# Minibinder variants against a DksA/TraR zinc finger protein

The target is a zinc finger DksA/TraR C4-type domain-containing protein from Streptosporangiaceae.

Target sequence: MGDIRSASRLLGEYQRHTAQLEELRALLHERLTAAREEWRALTEGGREPERPAGDGPVPLAWGRAERARTAVAEIEAAIERLDFGVYGTCGRCGTFIALERLRSVPHTRRCAACDDGRK

Starting binder sequence: SVRIEVEAERDGDTLRIRLILLRADQGPRPPRREITIDRSDDEVVHVRIRRIRADGEVREMDLRFRKTPEAPEELQFMILLNIPNLAQQ

The predicted pose of the binder on its target:
Amino acid sequence: MGDIRSASRLLGEYQRHTAQLEELRALLHERLTAAREEWRALTEGGREPERPAGDGPVPLAWGRAERARTAVAEIEAAIERLDFGVYGTCGRCGTFIALERLRSVPHTRRCAACDDGRK
Amino acid sequence: SVRIEVEAERDGDTLRIRLILLRADQGPRPPRREITIDRSDDEVVHVRIRRIRADGEVREMDLRFRKTPEAPEELQFMILLNIPNLAQQ
């Protein structure tokens, strides 16, 4: 663990962004509501499309439903990261993810450098 | 009023941090957070965060971060700087 003086400086920097984190939490909840509504509409009030068997082409209805389910899961995971206090921290290198990236793709887990493979 | 008690203990390459939220109106089991930072591996830092709610429910999150020579202390401090989320339990 580092020096308390260093922690004080980092705390000040982080606190300048707390209002932005609350804005992002609201955005995530808005996106979650929309994604859940899409999932419900594609599953006709809770009935899931039949999962494809074998290695043939995936039906369009299954693909759309799977993408909707994945979107819900990604947003829920981002909100869980908020609850654990690690949202906005790159899951690979631990640096802050740029605010504009979080506003664009609020469920992202990676900073741009790690996502591009540069780290 | 709200206070946060912080305890830290090092055991070799592992740092354990315990955070307790104390309120004037809290019940007998305050919500708390336990954080383990394990740096024993050459390439990754393994972080485990346990959230213990007042009702006794425990949730965990396991994280693995790539070690970088530039900012290892920042990672530790960034995890600790999310203490305010403790009050939302």
């Amino acid at each position: 663990m580092g020096d308390i003086r260093s922690a004080s400086r980092l705390l000040g920097e982080y606190q300048r962004h707390t209002a932005q984190l609350e804005e992002l939490r609201a955005l995530l909840h808005e996106r979650l509501t929309a994604a859940r509504e899409e999932w419900r509409a594609l599953t006709e009030g809770g009935r899931e499309p039949e999962r494809p068997a074998g290695d043939g082409p995936v039906p369009l209805a299954w693909g759309r439903a799977e993408r909707a389910r994945t979107a819900v899961a990604e947003i829920e995971a981002a909100i869980e990261r908020l609850d654990f206090g690690v949202y906005g921290t790159c899951g690979r290198c631990g640096t802050f993810i740029a605010l504009e990236r979080l506003r664009s793709v609020p469920h992202t887990r990676r900073c741009a450098a790690c996502d591009d493979g540069r780290k | 009023s709200v206070r946060i008690e912080v305890e830290a203990e090092r055991d070799g390459d592992t740092l354990r941090i315990r955070l307790i939220l104390l309120r004037a109106d809290q019940g007998p089991r305050p919500p708390r957070r336990e954080i383990t930072i394990d740096r024993s591996d050459d390439e990754v830092v393994h972080v485990r965060i346990r959230r213990i709610r007042a009702d006794g429910e425990v949730r965990e999150m396991d994280l693995r971060f790539r070690k970088t020579p530039e900012a290892p202390e920042e990672l530790q401090f960034m995890i600790l700087l999310n203490i305010p989320n403790l009050a939302q339990q």

All structures and changes in binding described here come from computation, and none has been measured.

## The binder's helix and fifth strand

Each variant is built on the best design so far, called the template, and compared with it. The first carries M78→S in the binder's helix, where methionine rests against target F96. The replacement is computed to be neutral, and the starting design remains the template. Serine hydrogen-bonds to target T89, while binder L81 picks up target H17. These gains may offset the lost hydrophobic contact.

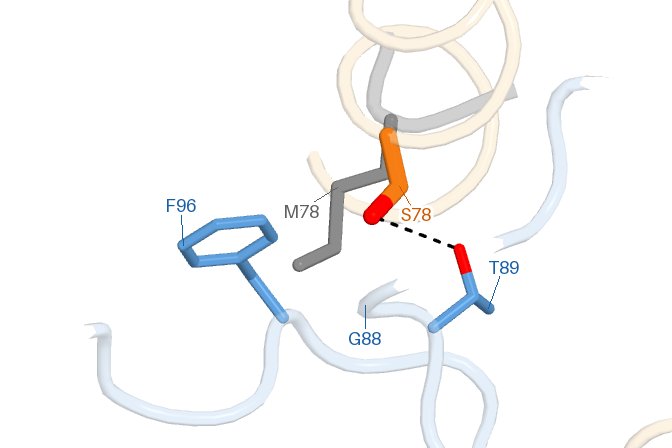
M78→S with target G88, T89 and F96, the old binder overlaid on the new pose; close-ups show the old side chain in gray, the new in orange and target residues in blue. These views use one predicted model apiece and draw its polar contacts as dashes; the text follows the consensus of the predictions, so the two can differ.

The next variant pairs E60→I with F77→V. Binder E60, on the fifth strand, only grazes target F84, while F77 in the helix lies against target L10. In silico the pair performs about as well as the template and is not kept. Both contacts persist, suggesting that a smaller hydrophobic side chain can also reach target L10.

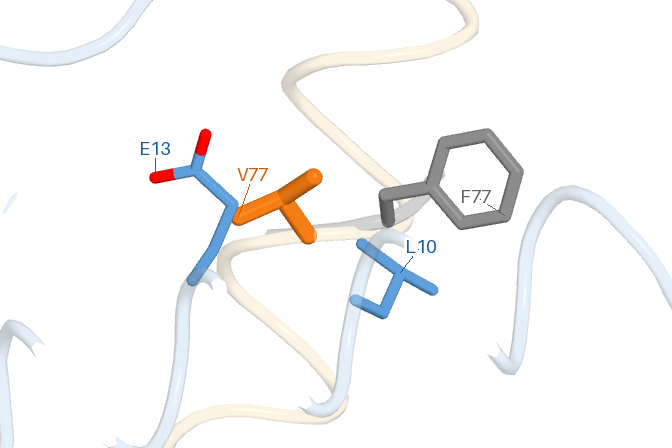
F77→V with target L10 and E13, the old binder overlaid on the new pose.

E73→T and I79→V change two helix residues that have no steady contact with the target. This variant outperforms the template in silico, and both replacements are carried forward. Neither new side chain settles on the target, but binder E74 now meets target G94, M78 meets target V86, and L81 meets target G85. The helix may seat better, though neither replacement can be credited alone.

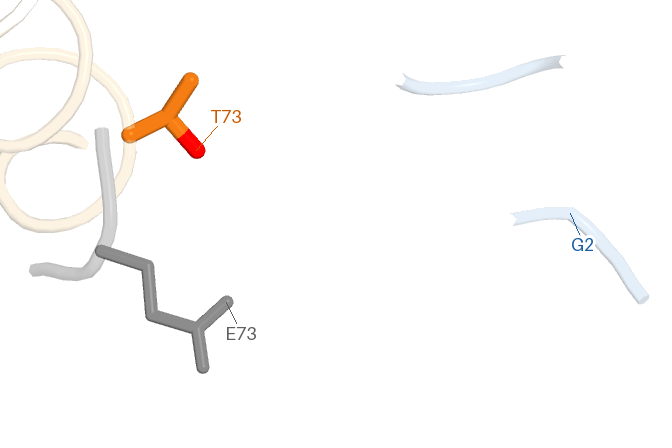
E73→T with target G2.

E60→D shortens the binder residue that brushes target F84, and A71→S alters a helix position with no lasting target contact. Together they are expected to hurt binding. D60 still skims target F84, and S71 gains a hydrogen bond to the backbone of target C93. However, binder E74 leaves target G94 and T95, and F77 leaves target E13. The lost helix packing may outweigh the new bond.

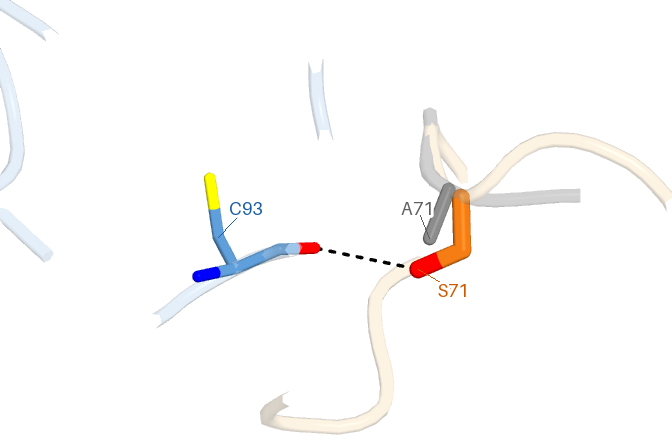
A71→S with target C93.

Another variant combines E60→D, at the edge of target F84, with M78→E, whose methionine now lies on target V86. It is computed to be strongly unfavorable. The pose shifts, and binder E78 contacts target R9 and L10, forming a salt bridge with the arginine but approaching the like charge of target E13. Binder E74 and F77 lose the same contacts as in the preceding variant. A charge may suit position 78 poorly, but E60→D appears in both variants and could share the blame.

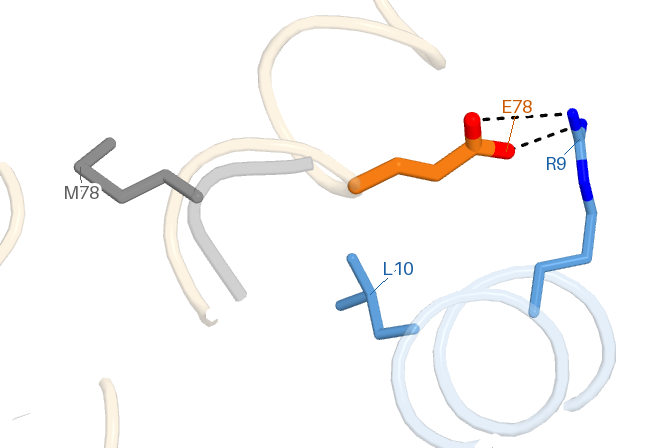
M78→E with target R9 and L10, the old binder overlaid on the new pose.

L81→F enlarges a helix residue nestled among target H17, L21 and G85. The variant underperforms in silico. Phenylalanine lies against target L10 and Y14 instead, while binder F77 loses target H17 and N82 loses its hydrogen bond to the backbone of target F84. The ring is probably too bulky for the leucine's site.

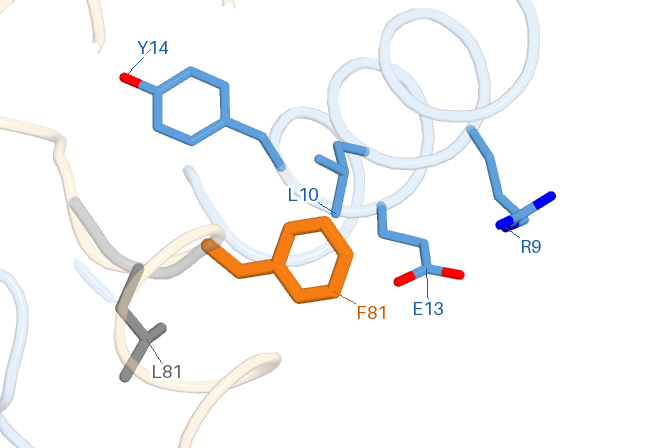
L81→F with target R9, L10, E13 and Y14, the old binder overlaid on the new pose.

P30→R, in a binder loop without steady target contact, comes with R66→A on the fifth strand. R66 shares a backbone-to-backbone hydrogen bond with target R92, and their positive charges sit close together. The combination is computed to be unfavorable. Alanine keeps the bond and R30 finds no stable partner, but the pose moves and binder E74 and F77 lose contacts. Any relief of repulsion seems insufficient, and the two effects cannot be separated.

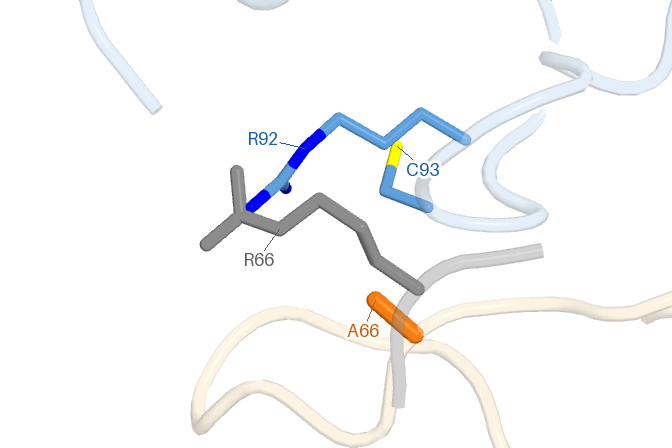
R66→A with target R92 and C93.

## Around target F84 and the following loop

On the binder's fourth strand, I49→W replaces an isoleucine that presses against target F84. It is expected to hurt binding severely. No reliable pose emerges, so there are no new contacts to interpret. A plausible reason is that the large indole cannot fit where several binder side chains already crowd around the target's ring.

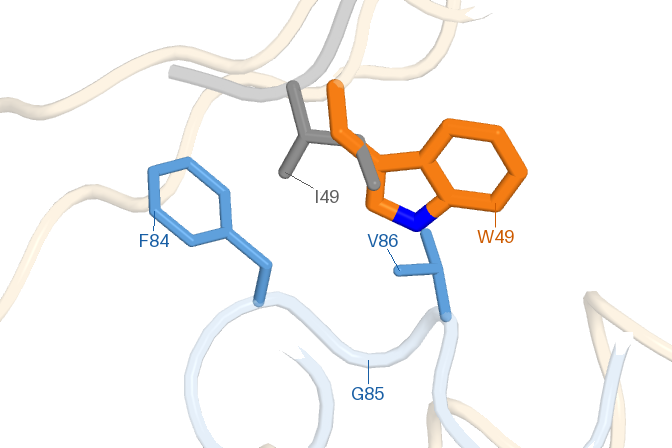
I49→W with target F84, G85 and V86.

M61→Q changes a fifth-strand residue that spans target E80, R81 and F84. The variant underperforms by a wide margin in silico, and its placement on the target is uncertain. Glutamine is about as long as methionine, but its polar amide is probably a poor match for an aromatic ring and the aliphatic stems of the two charged residues.

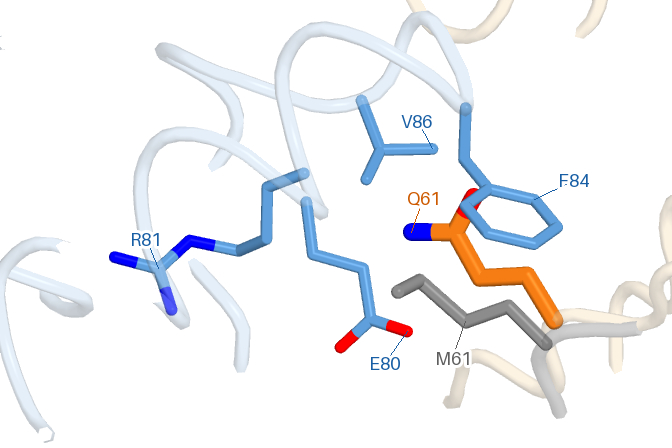
M61→Q with target E80, R81, F84 and V86, the variant overlaid on the earlier design's pose.

F65→L and N82→Y are made together. Binder F65 covers target T89, G91, C93 and G94, while N82 hydrogen-bonds to the backbone of target F84. The pair is computed to be unfavorable. In a shifted pose, L65 retains target G91 and G94. Y82 lies against target L21, R25, L82 and G85 and hydrogen-bonds to target E22 and R25. Binder E74, M78 and L81 all lose contacts, so accommodating the tyrosine may unseat the helix, although its effect is not isolated.

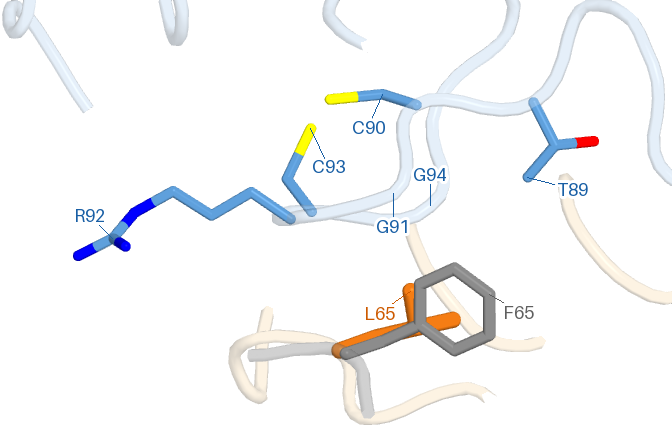
F65→L with target T89, C90, G91, R92, C93 and G94.

R59→I replaces a fifth-strand arginine that forms a salt bridge with target E80. This is expected to hurt binding greatly. Isoleucine reaches target F84 but cannot pair with the carboxylate, which suggests that charge matters more here than added hydrophobic contact.

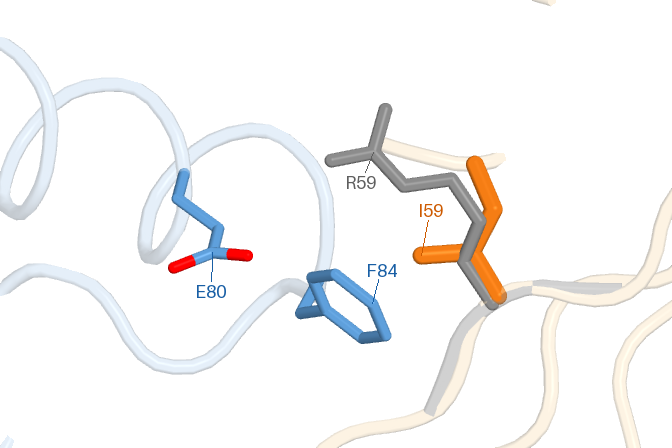
R59→I with target E80 and F84.

I49→L exchanges the binder isoleucine on target F84 for its isomer. In silico, the variant underperforms the template. Leucine touches both target F84 and V86, yet binder N82 loses its bond to the target backbone and F77 loses target E13. Together with the tryptophan result, this suggests that position 49 depends on shape as well as hydrophobicity.

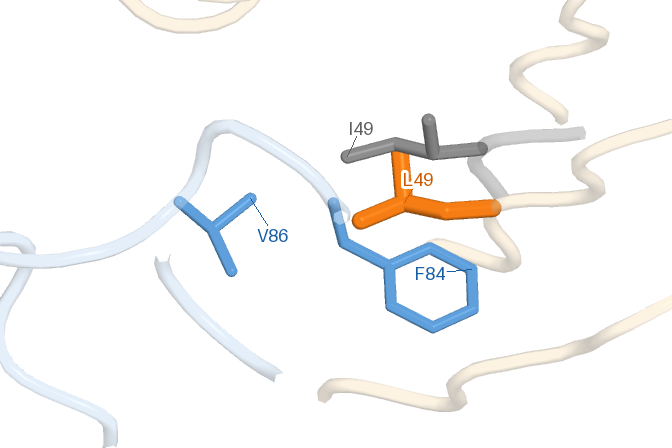
I49→L with target F84 and V86.

On the third strand, R33→N shortens a side chain that hydrogen-bonds to the backbone of target D83. The replacement is computed to be unfavorable. Asparagine holds no steady contact and the pose changes, with binder F65 losing target C93 and E74 losing target G94 and T95. Despite some new packing elsewhere, the binder appears to need the arginine's reach to hold its position.

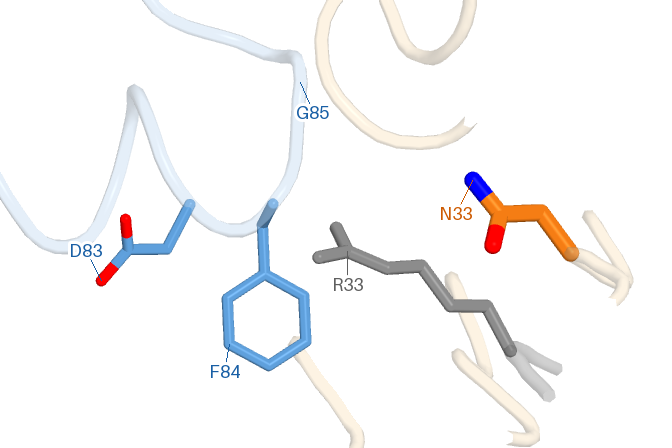
R33→N with target D83, F84 and G85.

## The fifth strand along the target's cysteine loop

F65→V, made alone, trims the binder side chain lying across target T89, G91, C93 and G94. It is computed to be favorable and joins the template. Valine only brushes target G94, and binder L63 gains target T89. Binder R66 gives up its backbone pairing with target R92, and E74 loses target G94. The smaller, β-branched residue may suit the strand and let it settle differently, but the contacts alone do not explain the gain.

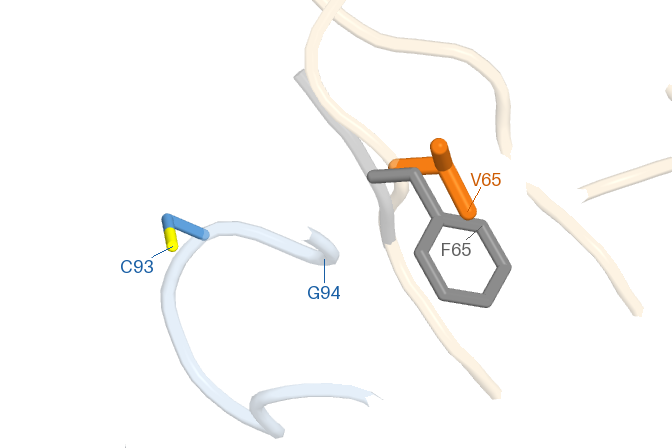
F65→V with target C93 and G94, the old binder overlaid on the new pose.

L63→Q puts an amide where binder leucine rests on target V86 and T89. The variant underperforms badly in silico, with no dependable model of the complex. In this template, the likely cost is burying a polar group without enough compensating interactions.

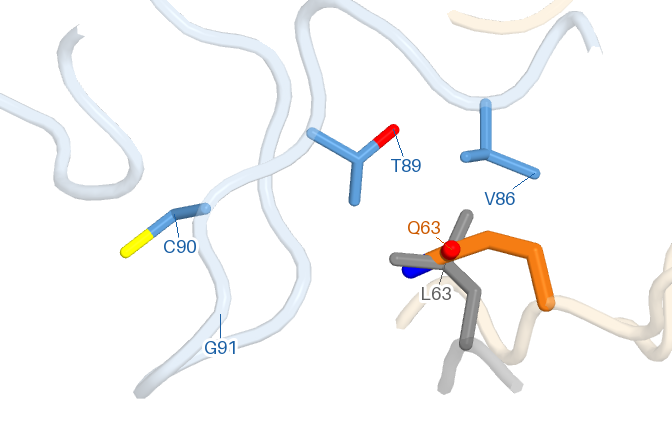
L63→Q with target V86, T89, C90 and G91.

R64→P alters the neighboring binder residue, which has only glancing contact with target C93 and G94. It is expected to hurt binding sharply, and the binder cannot be placed with confidence. Proline lacks a backbone NH and restricts the chain's geometry, so it probably distorts the strand that carries binder R59, M61 and L63.

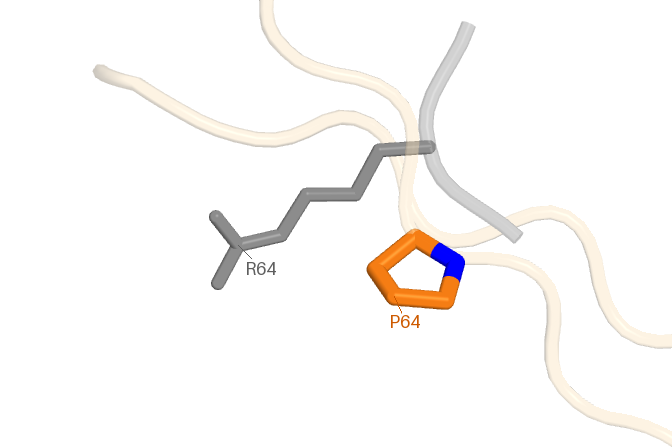
R64→P, with no target residue near enough to be drawn.

## The binder's helix against the target's N-terminal helix

P84→R replaces a proline in the binder's helix that lightly touches target Y14. The replacement is expected to help and is carried forward. Arginine forms a salt bridge with target E22, although it also approaches the positive charge of target R25. The ion pair may account for the gain, and removing proline may also make the helix more regular.

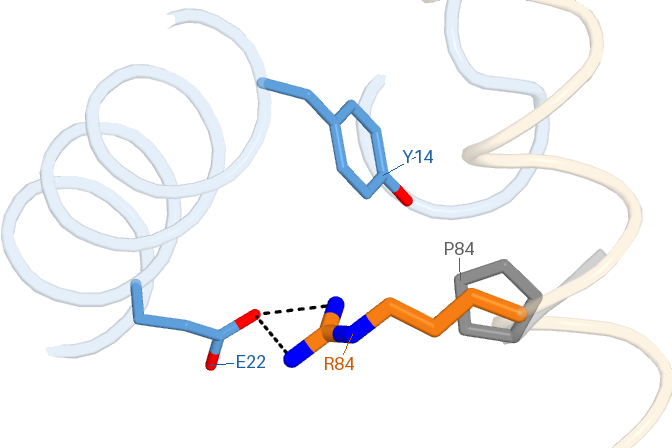
P84→R with target Y14 and E22.

Q76→L changes a helix residue at the fringe of target L10. It is computed to make little difference, so the template keeps glutamine. Leucine makes fuller contact with target L10, but this spot may be too peripheral for extra packing to matter.

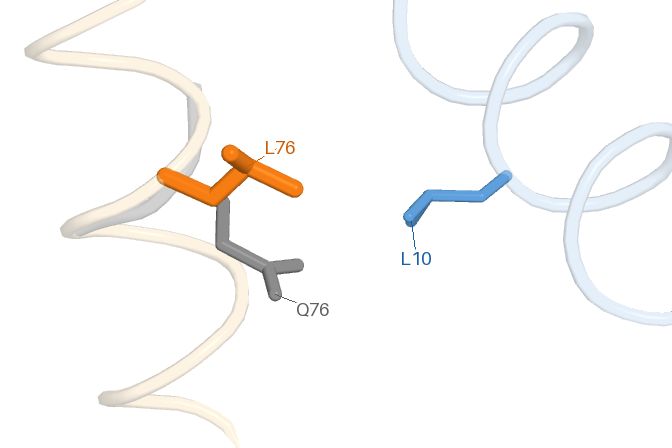
Q76→L with target L10.

L63→Q is now combined with L81→N. In the template, binder L63 sits on target V86 and T89, and L81 on target Y14, L21 and G85. The variant roughly matches the template in silico and is not adopted. Q63 keeps the leucine's contacts and hydrogen-bonds to the backbone of target C90. N81 bonds to target Y14, H17 and the G85 backbone, while binder E70 and E74 gain contacts around target T95 and F96. This polar network may offset the cost seen with L63→Q alone, but the template has also acquired R84 since then, so the compensation cannot be assigned to N81.

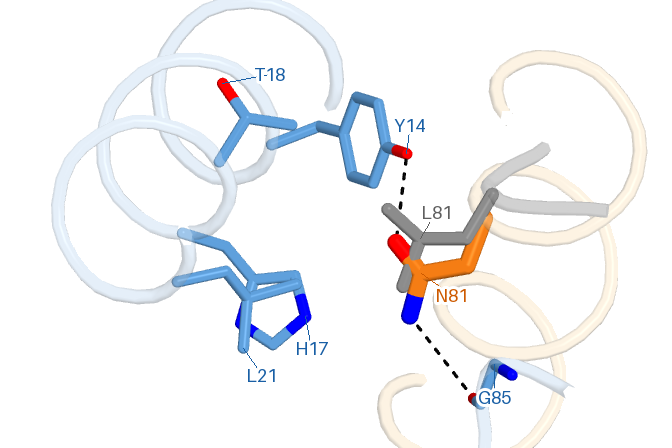
L81→N with target Y14, H17, T18, L21 and G85.

## The whole interface

The best design carries F65→V, E73→T, I79→V and P84→R. It far outperforms the starting design in silico, and its interface is predicted with confidence.

Final binder sequence: SVRIEVEAERDGDTLRIRLILLRADQGPRPPRREITIDRSDDEVVHVRIRRIRADGEVREMDLRVRKTPEAPTELQFMVLLNIRNLAQQ

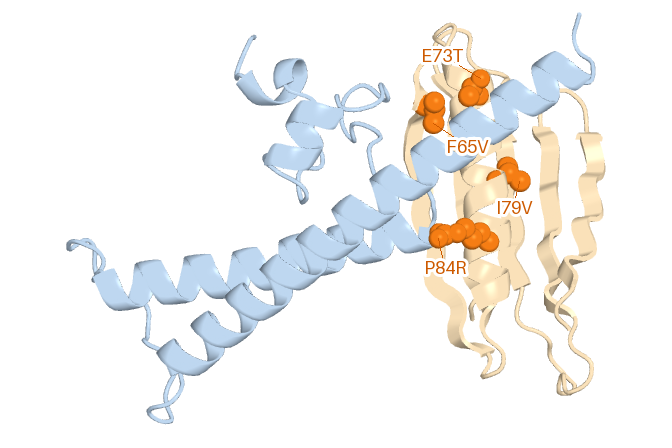
The whole final complex, with the target in pale blue, the binder in pale orange and side chains that differ from the start as orange spheres.

The predictions favor a binder that fits hydrophobic strand residues closely around target F84 and V86: isoleucine at 49, methionine at 61 and leucine at 63. Long, positive side chains border this patch, with binder R59 pairing with target E80, and R33 and R51 with target D83, although R51 is never varied. Beside the target's cysteine loop, valine is preferred to phenylalanine at binder position 65.

On the binder's helix, the modelled interface uses hydrophobic F77, L80 and L81 against the target face running from L10 to L21, with M78 on target V86. Binder N82 and N85 hydrogen-bond to the target backbone, and arginine is favored at 84, opposite target E22. Binder T73 and V79 are favored as a pair despite lacking steady target contact. Positions 76, 77 and 78 allow some latitude, tolerating leucine, valine and serine respectively in the variants tried.

The predictions argue against aromatic bulk at binder positions 49 and 81, proline at 64, and loss of the arginines at 33 and 59. They also disfavor a lone glutamine replacement at 61 or 63. At 63 that polar residue is tolerated only in a design with other changes, where it and its surroundings find hydrogen-bond partners.